Changing a nanobody against a Bacteroidales lipocalin-like protein

The surface the nanobody covers is a stretch of beta strands and neighboring loops on a lipocalin-like domain-containing protein from Bacteroidales. It mixes aromatic and aliphatic side chains with polar and charged ones. Every structure and outcome here is computed, and none has been measured.

The target sequence, which may be one domain of the protein: MVCMTWGCDKKWPINGNLDGYWQLMTVETKANGTKTDCHRMYMGIQLHMVELTDLGGNGYKSFFGEFSYDEDQDIVIIKNLKGKNATSDDGQLAAIPDLNPYGINAQETVFKVVKADGKALILESDYARLTLRSF

The starting nanobody, the binder: QVQLVESGGGLVQAGGSLRLSCAASGRNVSSYPMGWFRQAPGKEREFVAVVFSMGGATDYAHSVKGRFTISRDNAKNTVYLQMNSLKPEDTAVYYCAVALADSSGRTKFYWGQGTQVTVSS

This is the structural model for those sequences.
Amino acid sequence: MVCMTWGCDKKWPINGNLDGYWQLMTVETKANGTKTDCHRMYMGIQLHMVELTDLGGNGYKSFFGEFSYDEDQDIVIIKNLKGKNATSDDGQLAAIPDLNPYGINAQETVFKVVKADGKALILESDYARLTLRSF
Amino acid sequence: QVQLVESGGGLVQAGGSLRLSCAASGRNVSSYPMGWFRQAPGKEREFVAVVFSMGGATDYAHSVKGRFTISRDNAKNTVYLQMNSLKPEDTAVYYCAVALADSSGRTKFYWGQGTQVTVSS
């Protein structure tokens, strides 16, 4: 059973342990301490891109944007989030309230990487603490 | 306008295997999550598997994890579900889905017509 993982080629991802697709499990907002359990919401991280996706039937929008990871400072910047739509180039920046379900309240958000061990990812901004898990 | 057409369903003995296919037409779907849902008689439609557009990432319902494998071929605009070690409780109509934005920008699933999978004991 475990031999399936030994023969795989492993490439160094540009974002280290942050690279890949993560399920967003909880969003805890700092202003009031409200902790929300998320239902089938996801954050994908690859290269300089981030994707936020609602697959839980929650009625939220899905987005993609820019992702950068400063490994020396252990800081993530997410910015320029734009809605995904049926047409390929809507180009419109997301309205801030539409980002709030993902724990984001600004067009440019700086997160401290609290934990990134390949199985758990915890990101914390001035607005919210995000708990994500690999799947 | 996207159309999704499932195929590959049928009758199979418990422990057997089937491979479902879902061809998308009318638009390229390579940039969007695609998945499989299923509905047994008298039950709600339930999530089975999803493949994301970025990096080929996949997720599964707990009941099928380790037995089912979703994959996609963007050149053929097609998603697949390999179903191994089938059990009678896997009997259902299987629906292909793609997650697209509606006119207001909200994520909405667009569905195929379904294909019947029947697993006999």
């Amino acid at each position: 059973m475990v031999c399936m993982t030994w023969g795989c080629d492993k490439k160094w991802p540009i974002n280290g342990n942050l690279d890949g697709y993560w399920q967003l499990m909880t969003v805890e907002t700092k202003a009031n301490g409200t902790k929300t359990d998320c239902h089938r919401m996801y954050m994908g991280i690859q290269l300089h891109m981030v994707e936020l996706t609602d697959l839980g039937g929650n009625g939220y929008k899905s987005f993609f944007g820019e992702f950068s990871y400063d490994e020396d400072q252990d800081i993530v910047i997410i910015k320029n989030l734009k809605g995904k739509n049926a047409t390929s180039d809507d180009g419109q920046l997301a309205a801030i309230p539409d980002l709030n379900p993902y724990g984001i309240n600004a067009q440019e958000t700086v997160f401290k990487v609290v934990k990134a061990d390949g199985k758990a990812l915890i990101l914390e901004s001035d607005y919210a603490r995000l708990t994500l898990r690999s799947f | 306008q996207v159309q999704l057409v499932e195929s590959g369903g049928g009758l199979v003995q418990a422990g057997g295997s089937l491979r479902l296919s879902c061809a998308a037409s009318g638009r390229n779907v390579s940039s969007y999550p695609m998945g499989w849902f299923r509905q047994a008689p008298g039950k709600e439609r339930e999530f089975v598997a999803v493949v994301f557009s970025m990096g080929g990432a996949t997720d599964y319902a707990h009941s099928v994890k380790g037995r089912f494998t979703i994959s996609r071929d963007n050149a053929k605009n097609t998603v697949y579900l390999q179903m191994n070690s089938l059990k009678p409780e896997d009997t259902a109509v299987y629906y292909c889905a793609v997650a697209l934005a509606d006119s207001s920008g909200r994520t909405k699933f667009y569905w195929g017509q379904g294909t019947q999978v029947t697993v006999s004991s």

Numbering runs sequentially along each chain and follows no antibody scheme. Changes are always in the binder, mostly in its three binding loops, CDR1 to CDR3. Each candidate is built on the running best and compared with it. At first that is the starting design, which has no reliable placement on the target.

The first candidate combines S to D at position 53 and M to N at position 54, both in CDR2, with R to I at position 106 in CDR3. None of the old residues has a known partner. It ranks worse and is dropped. Its placement is also uncertain, so no change can be singled out.

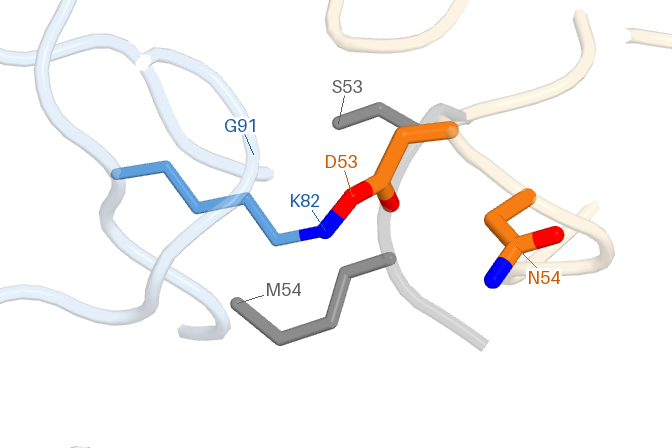
S to D at position 53 and M to N at position 54 near target K82 and G91, with the old binder laid onto the new pose, old side chains gray, new ones orange and target residues blue. Only one of the repeated predictions is pictured each time, with dashes for its possible hydrogen bonds; the text goes by what most predictions agree on, which may be fewer bonds.

Next comes A to E at position 57, a CDR2 alanine with no assignable contacts. The ranking gets worse. The glutamate adds length and negative charge, but without a dependable pose there is no structural explanation.

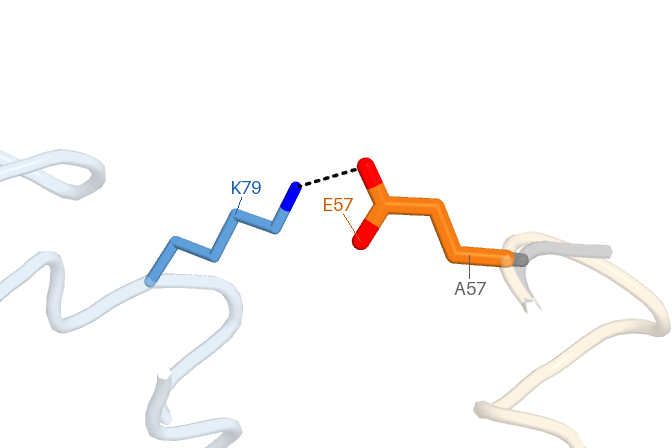
A to E at position 57 near target K79, with the old binder laid onto the new pose.

M to G at position 54 removes a CDR2 side chain whose partners are unknown. This candidate ranks worse. Glycine gives up hydrophobic surface and loosens the backbone, though the unsettled model cannot show whether either matters.

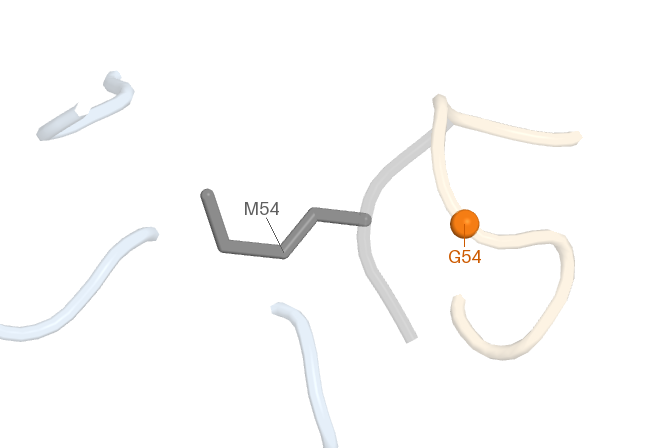
M to G at position 54, with the old binder laid onto the new pose and no target residue near enough to draw.

Another candidate spans the loops: R to F at position 27 in CDR1, G to E at position 55 in CDR2 and G to P at position 105 in CDR3, all without known contacts. It comes out worse and still has no trustworthy placement. Replacing glycines restricts loop shape, but that is only a possible cause.

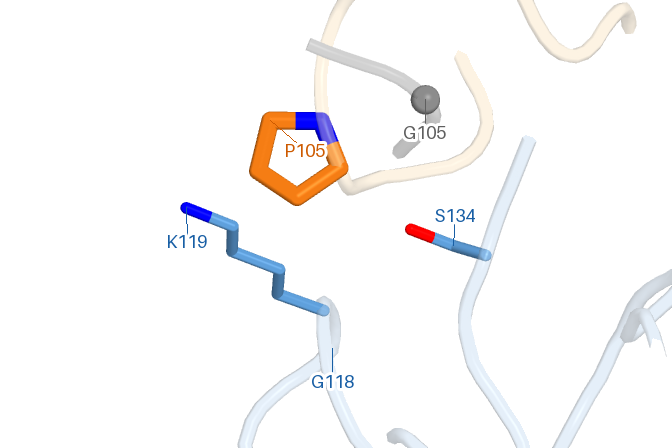
G to P at position 105 near target G118, K119 and S134, with the old binder laid onto the new pose.

T to A at position 58 trims a CDR2 threonine that has no established partner. The candidate ranks far better and becomes the running best. The binder now takes a well-defined position, yet A58 only grazes target F135, too little to explain the gain. Losing the branched side chain may let CDR2 settle differently.

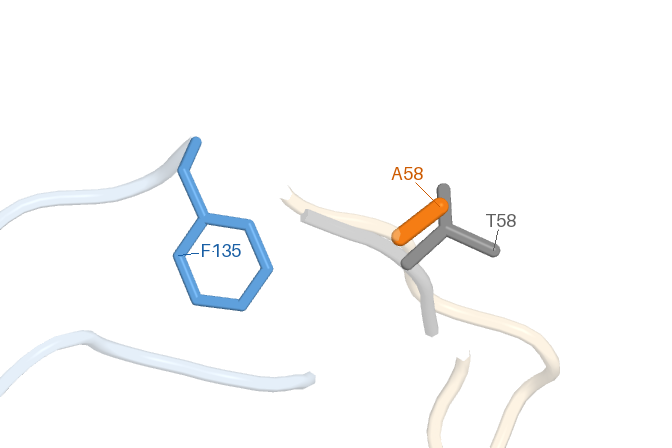
T to A at position 58, beside target F135.

R to S at position 106 shortens a CDR3 arginine that rests on target G59 and hydrogen bonds to its backbone. The ranking is about level, so arginine stays. Serine keeps the hydrogen bond and loses the packing, which suggests that the packing contributes little.

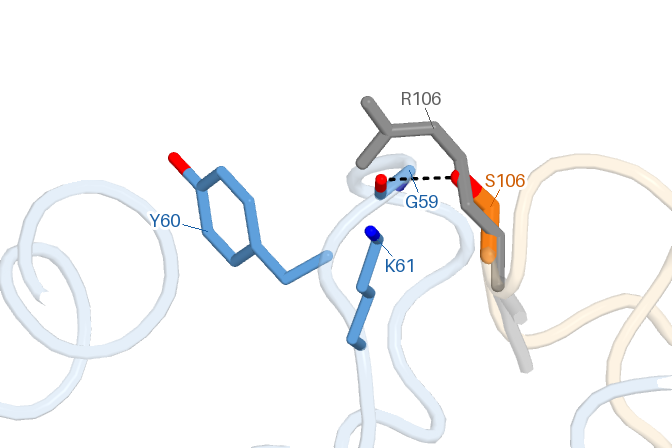
R to S at position 106, with target G59, Y60 and K61.

R to F at position 106 replaces the same arginine, with its hold on target G59, by an aromatic ring. The candidate ranks about the same and is not kept. Phenylalanine lies against target G59, Y60 and K61 without the hydrogen bond. Wider packing may offset that loss, or the position may simply matter little.

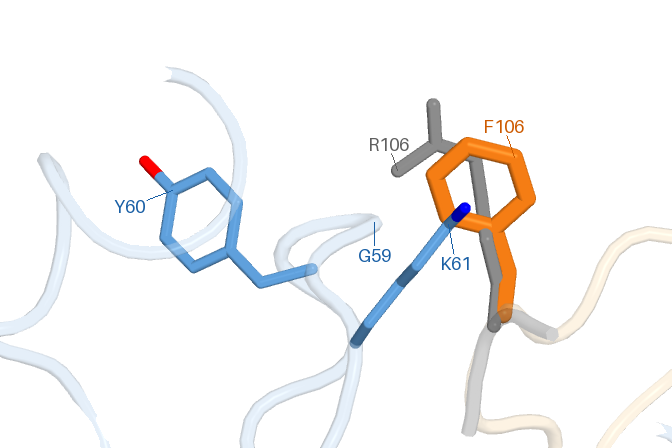
R to F at position 106, with target G59, Y60 and K61.

F to Y at position 52 adds a hydroxyl to a CDR2 ring nestled among target Y21, Y42, L55 and F135. This ranks far worse. The binder no longer has a reliable placement. A likely reason is that the largely hydrophobic cluster lacks room or a suitable partner for the hydroxyl.

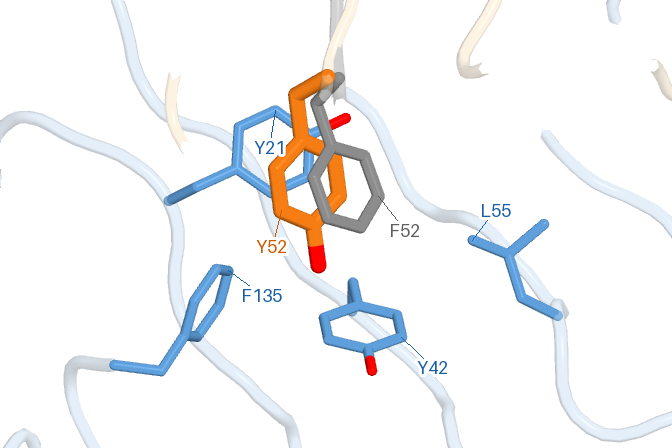
F to Y at position 52 among target Y21, Y42, L55 and F135, with the variant laid onto the earlier design's pose.

S to P at position 53 alters a CDR2 serine that only brushes target E51. The candidate ranks better, and proline is carried forward. It makes no consistent contact with the target, so the benefit may come from stiffening the loop next to binder F52.

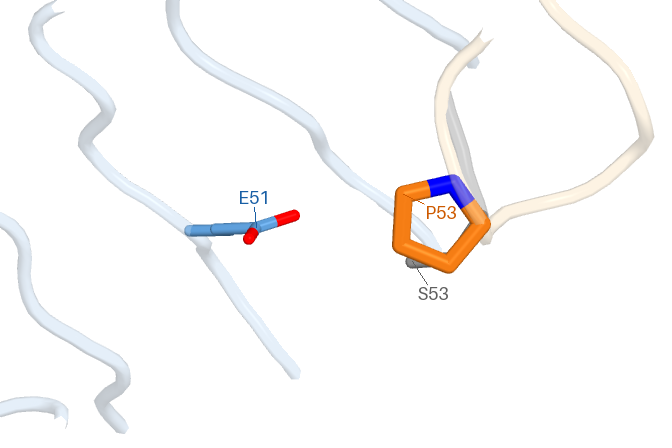
S to P at position 53, near target E51.

F to W at position 109 enlarges a CDR3 ring that leans on target L55. The ranking improves, making this the running best. Tryptophan still packs on L55 and also hydrogen bonds to its backbone, while binder V50 loses touch with that leucine. The indole NH, a donor that phenylalanine lacks, plausibly accounts for the gain.

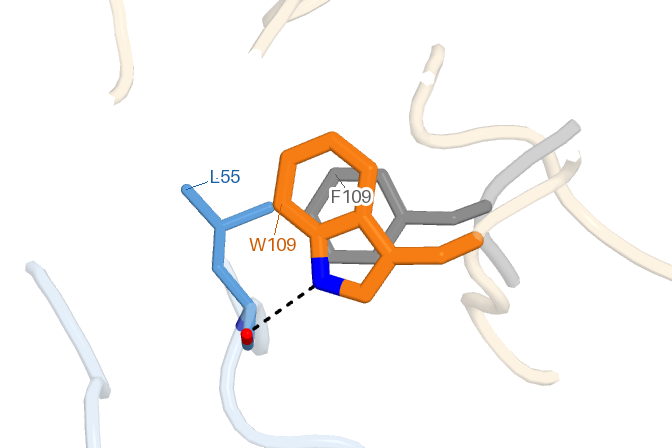
F to W at position 109, against target L55.

The next candidate joins F to M at position 52 and M to W at position 54 in CDR2 with A to V at position 101 in CDR3. Beforehand, binder F52 touches target Y21, Y42, L55 and F135, binder M54 touches target Y21 and Q46, and binder A101 touches target N85. The combination ranks better, and all of it is kept.

Binder M52 holds the same cluster except for Y42. Binder W54 spreads over target G20, Y21, G44, I45 and Q46 and hydrogen bonds to Y21, while binder V101 reaches target K84 as well as N85. Elsewhere, binder P53 now meets target Y21, and binder S103 gains a backbone hydrogen bond to target N85. A backbone bond between binder T107 and target Y60 disappears, and binder K65 approaches the like-charged target R133. Broader packing probably outweighs these costs, but no single change can take the credit.

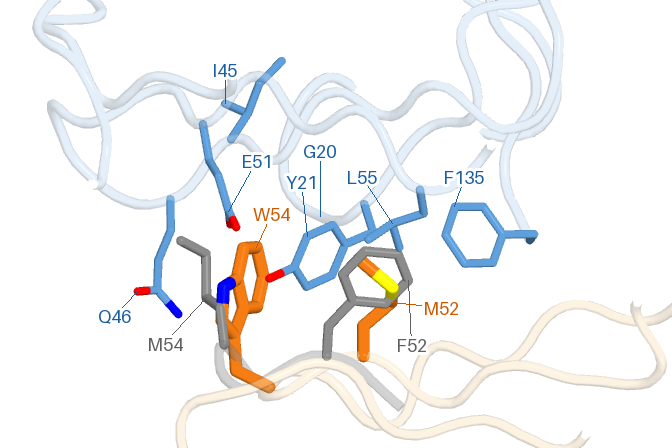
F to M at position 52 and M to W at position 54, with target G20, Y21, I45, Q46, E51, L55 and F135.

A to D at position 57 puts a charge on a CDR2 residue that now sits against target Y21 and F135. It ranks worse, so alanine remains. Aspartate touches the same rings and gains no polar partner. Shielding a carboxylate from water there is probably costly, and glutamate also fared worse at this position, though without a clear pose.

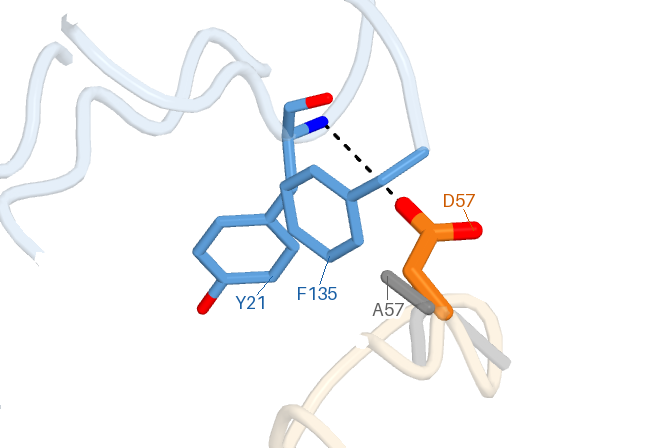
A to D at position 57, with target Y21 and F135.

M to L at position 52 exchanges the methionine lying on target Y21, L55 and F135 for a branched side chain. The result is a worse ranking. Leucine keeps Y21 and F135 but misses L55, while binder P53 loses target Y21 and binder W54 loses target G20. Hydrophobicity alone seems insufficient, since both phenylalanine and methionine reach across to L55.

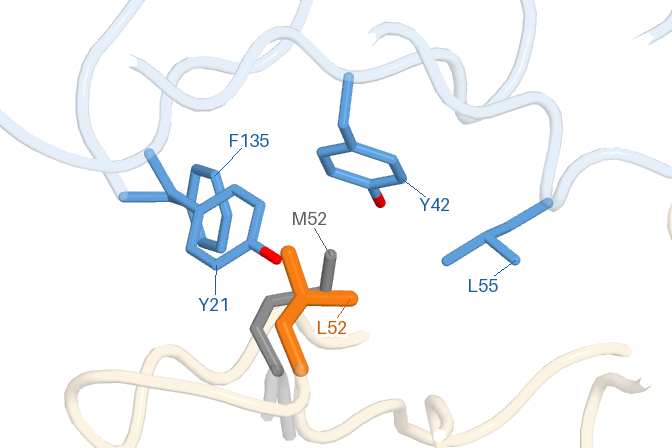
M to L at position 52, with target Y21, Y42, L55 and F135.

S to V at position 104 changes a CDR3 serine in faint contact with target K61 and N85. The ranking hardly moves, and serine stays. Binder V104 makes a backbone hydrogen bond to K61, and binder R106 is no longer close to that lysine's positive charge. Both look favorable, so the contacts leave the flat result unexplained.

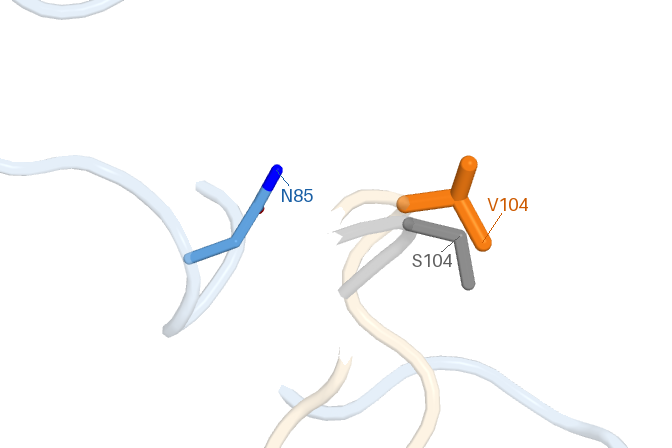
S to V at position 104, near target N85.

A candidate confined to CDR2 makes P to S at position 53, W to F at position 54 and A to T at position 58. The proline rests on target Y21, the tryptophan covers target G20, Y21 and G44 through Q46 and hydrogen bonds to Y21, and the alanine skims target F135. It ranks far worse and is discarded.

Binder S53 hydrogen bonds to Y21, and binder T58 still skims F135. Binder F54 touches target Y21, Q46 and E51 but gives up G20, G44, I45 and the hydrogen bond, and binder S103 loses its bond to target N85. The smaller ring may contribute, but the candidate also reverses the changes at 53 and 58 that each helped alone, so the cause cannot be isolated.

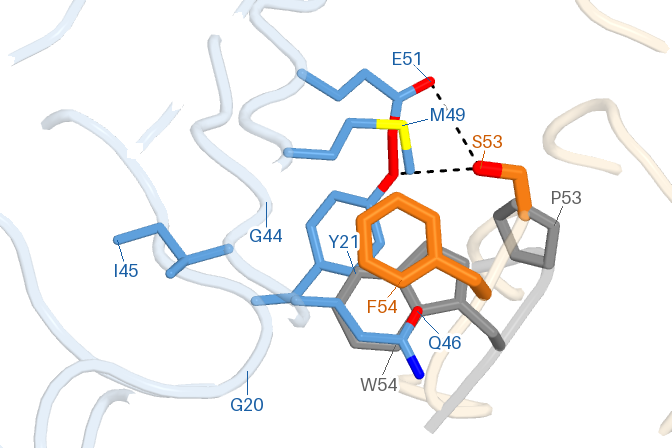
P to S at position 53 and W to F at position 54, with target G20, Y21, G44, I45, Q46, M49 and E51.

T to S at position 107 removes a methyl group from a CDR3 threonine that hydrogen bonds to target S62. The candidate ranks about even, leaving the running best in place. Serine makes the same bond, so the methyl appears dispensable.

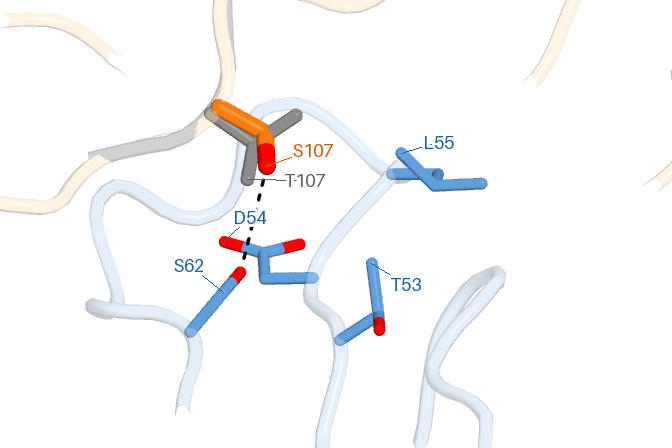
T to S at position 107, with target T53, D54, L55 and S62.

R to K at position 106 replaces an arginine that by now packs on target G59 and K61, bonds to the G59 backbone and sits near the positive charge of K61. There is no real difference in rank, and arginine is retained. Lysine keeps the packing but not the hydrogen bond, further evidence of a tolerant position.

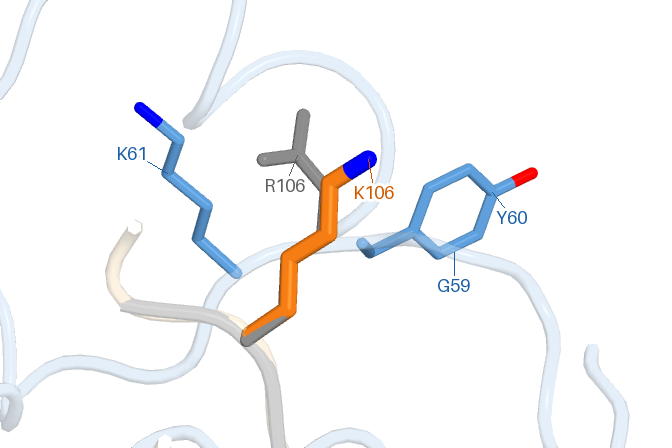
R to K at position 106, with target G59, Y60 and K61.

S to P at position 104 constrains the CDR3 backbone where serine lightly touches target K61 and N85. It ranks about the same and is not adopted. As with valine, a backbone hydrogen bond to K61 appears and binder R106 no longer sits near that charge. The loop seems to accept quite different side chains here.

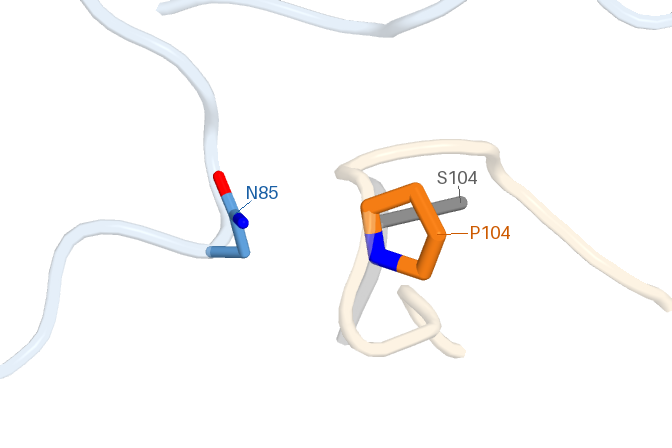
S to P at position 104, near target N85.

The best design overall carries M52, P53, W54, A58, V101 and W109. It ranks far better than the start and has a confidently predicted interface, although whether it really binds is unknown.

Its sequence: QVQLVESGGGLVQAGGSLRLSCAASGRNVSSYPMGWFRQAPGKEREFVAVVMPWGGAADYAHSVKGRFTISRDNAKNTVYLQMNSLKPEDTAVYYCAVALVDSSGRTKWYWGQGTQVTVSS

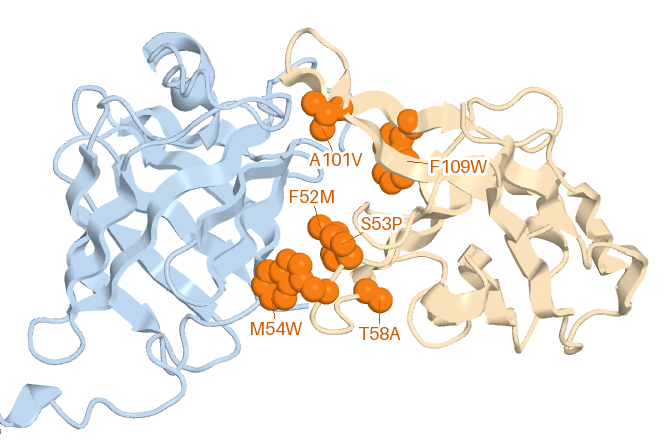
The whole final complex, with the target pale blue, the binder pale orange and the side chains that differ from the start as orange spheres.

The predictions favor a binder whose CDR2 covers target Y21, L55 and F135 with well-fitted nonpolar side chains. Position 52 suits methionine or phenylalanine, which span that cluster. Proline at 53 and alanine at 58 are favored, perhaps for loop shape, and so is a small uncharged residue at 57. Tryptophan at 109 both packs and hydrogen bonds at target L55. Tryptophan at 54 offers the same pairing at target Y21, though it and valine at 101 improved the ranking only as part of a combination.

Other modelled contacts complete the interface. Binder D59 forms a salt bridge with target R133 and a hydrogen bond with target Y42, binder P33 rests on target L55, and framework F47 on target R40, but none was varied. Binder G105 and T107 hydrogen bond to target S62, with serine serving equally at 107. Positions 104 and 106 accept varied side chains without gain. The predictions argue against tyrosine or leucine at 52, acidic residues at 57, and moving to serine, phenylalanine and threonine together at 53, 54 and 58.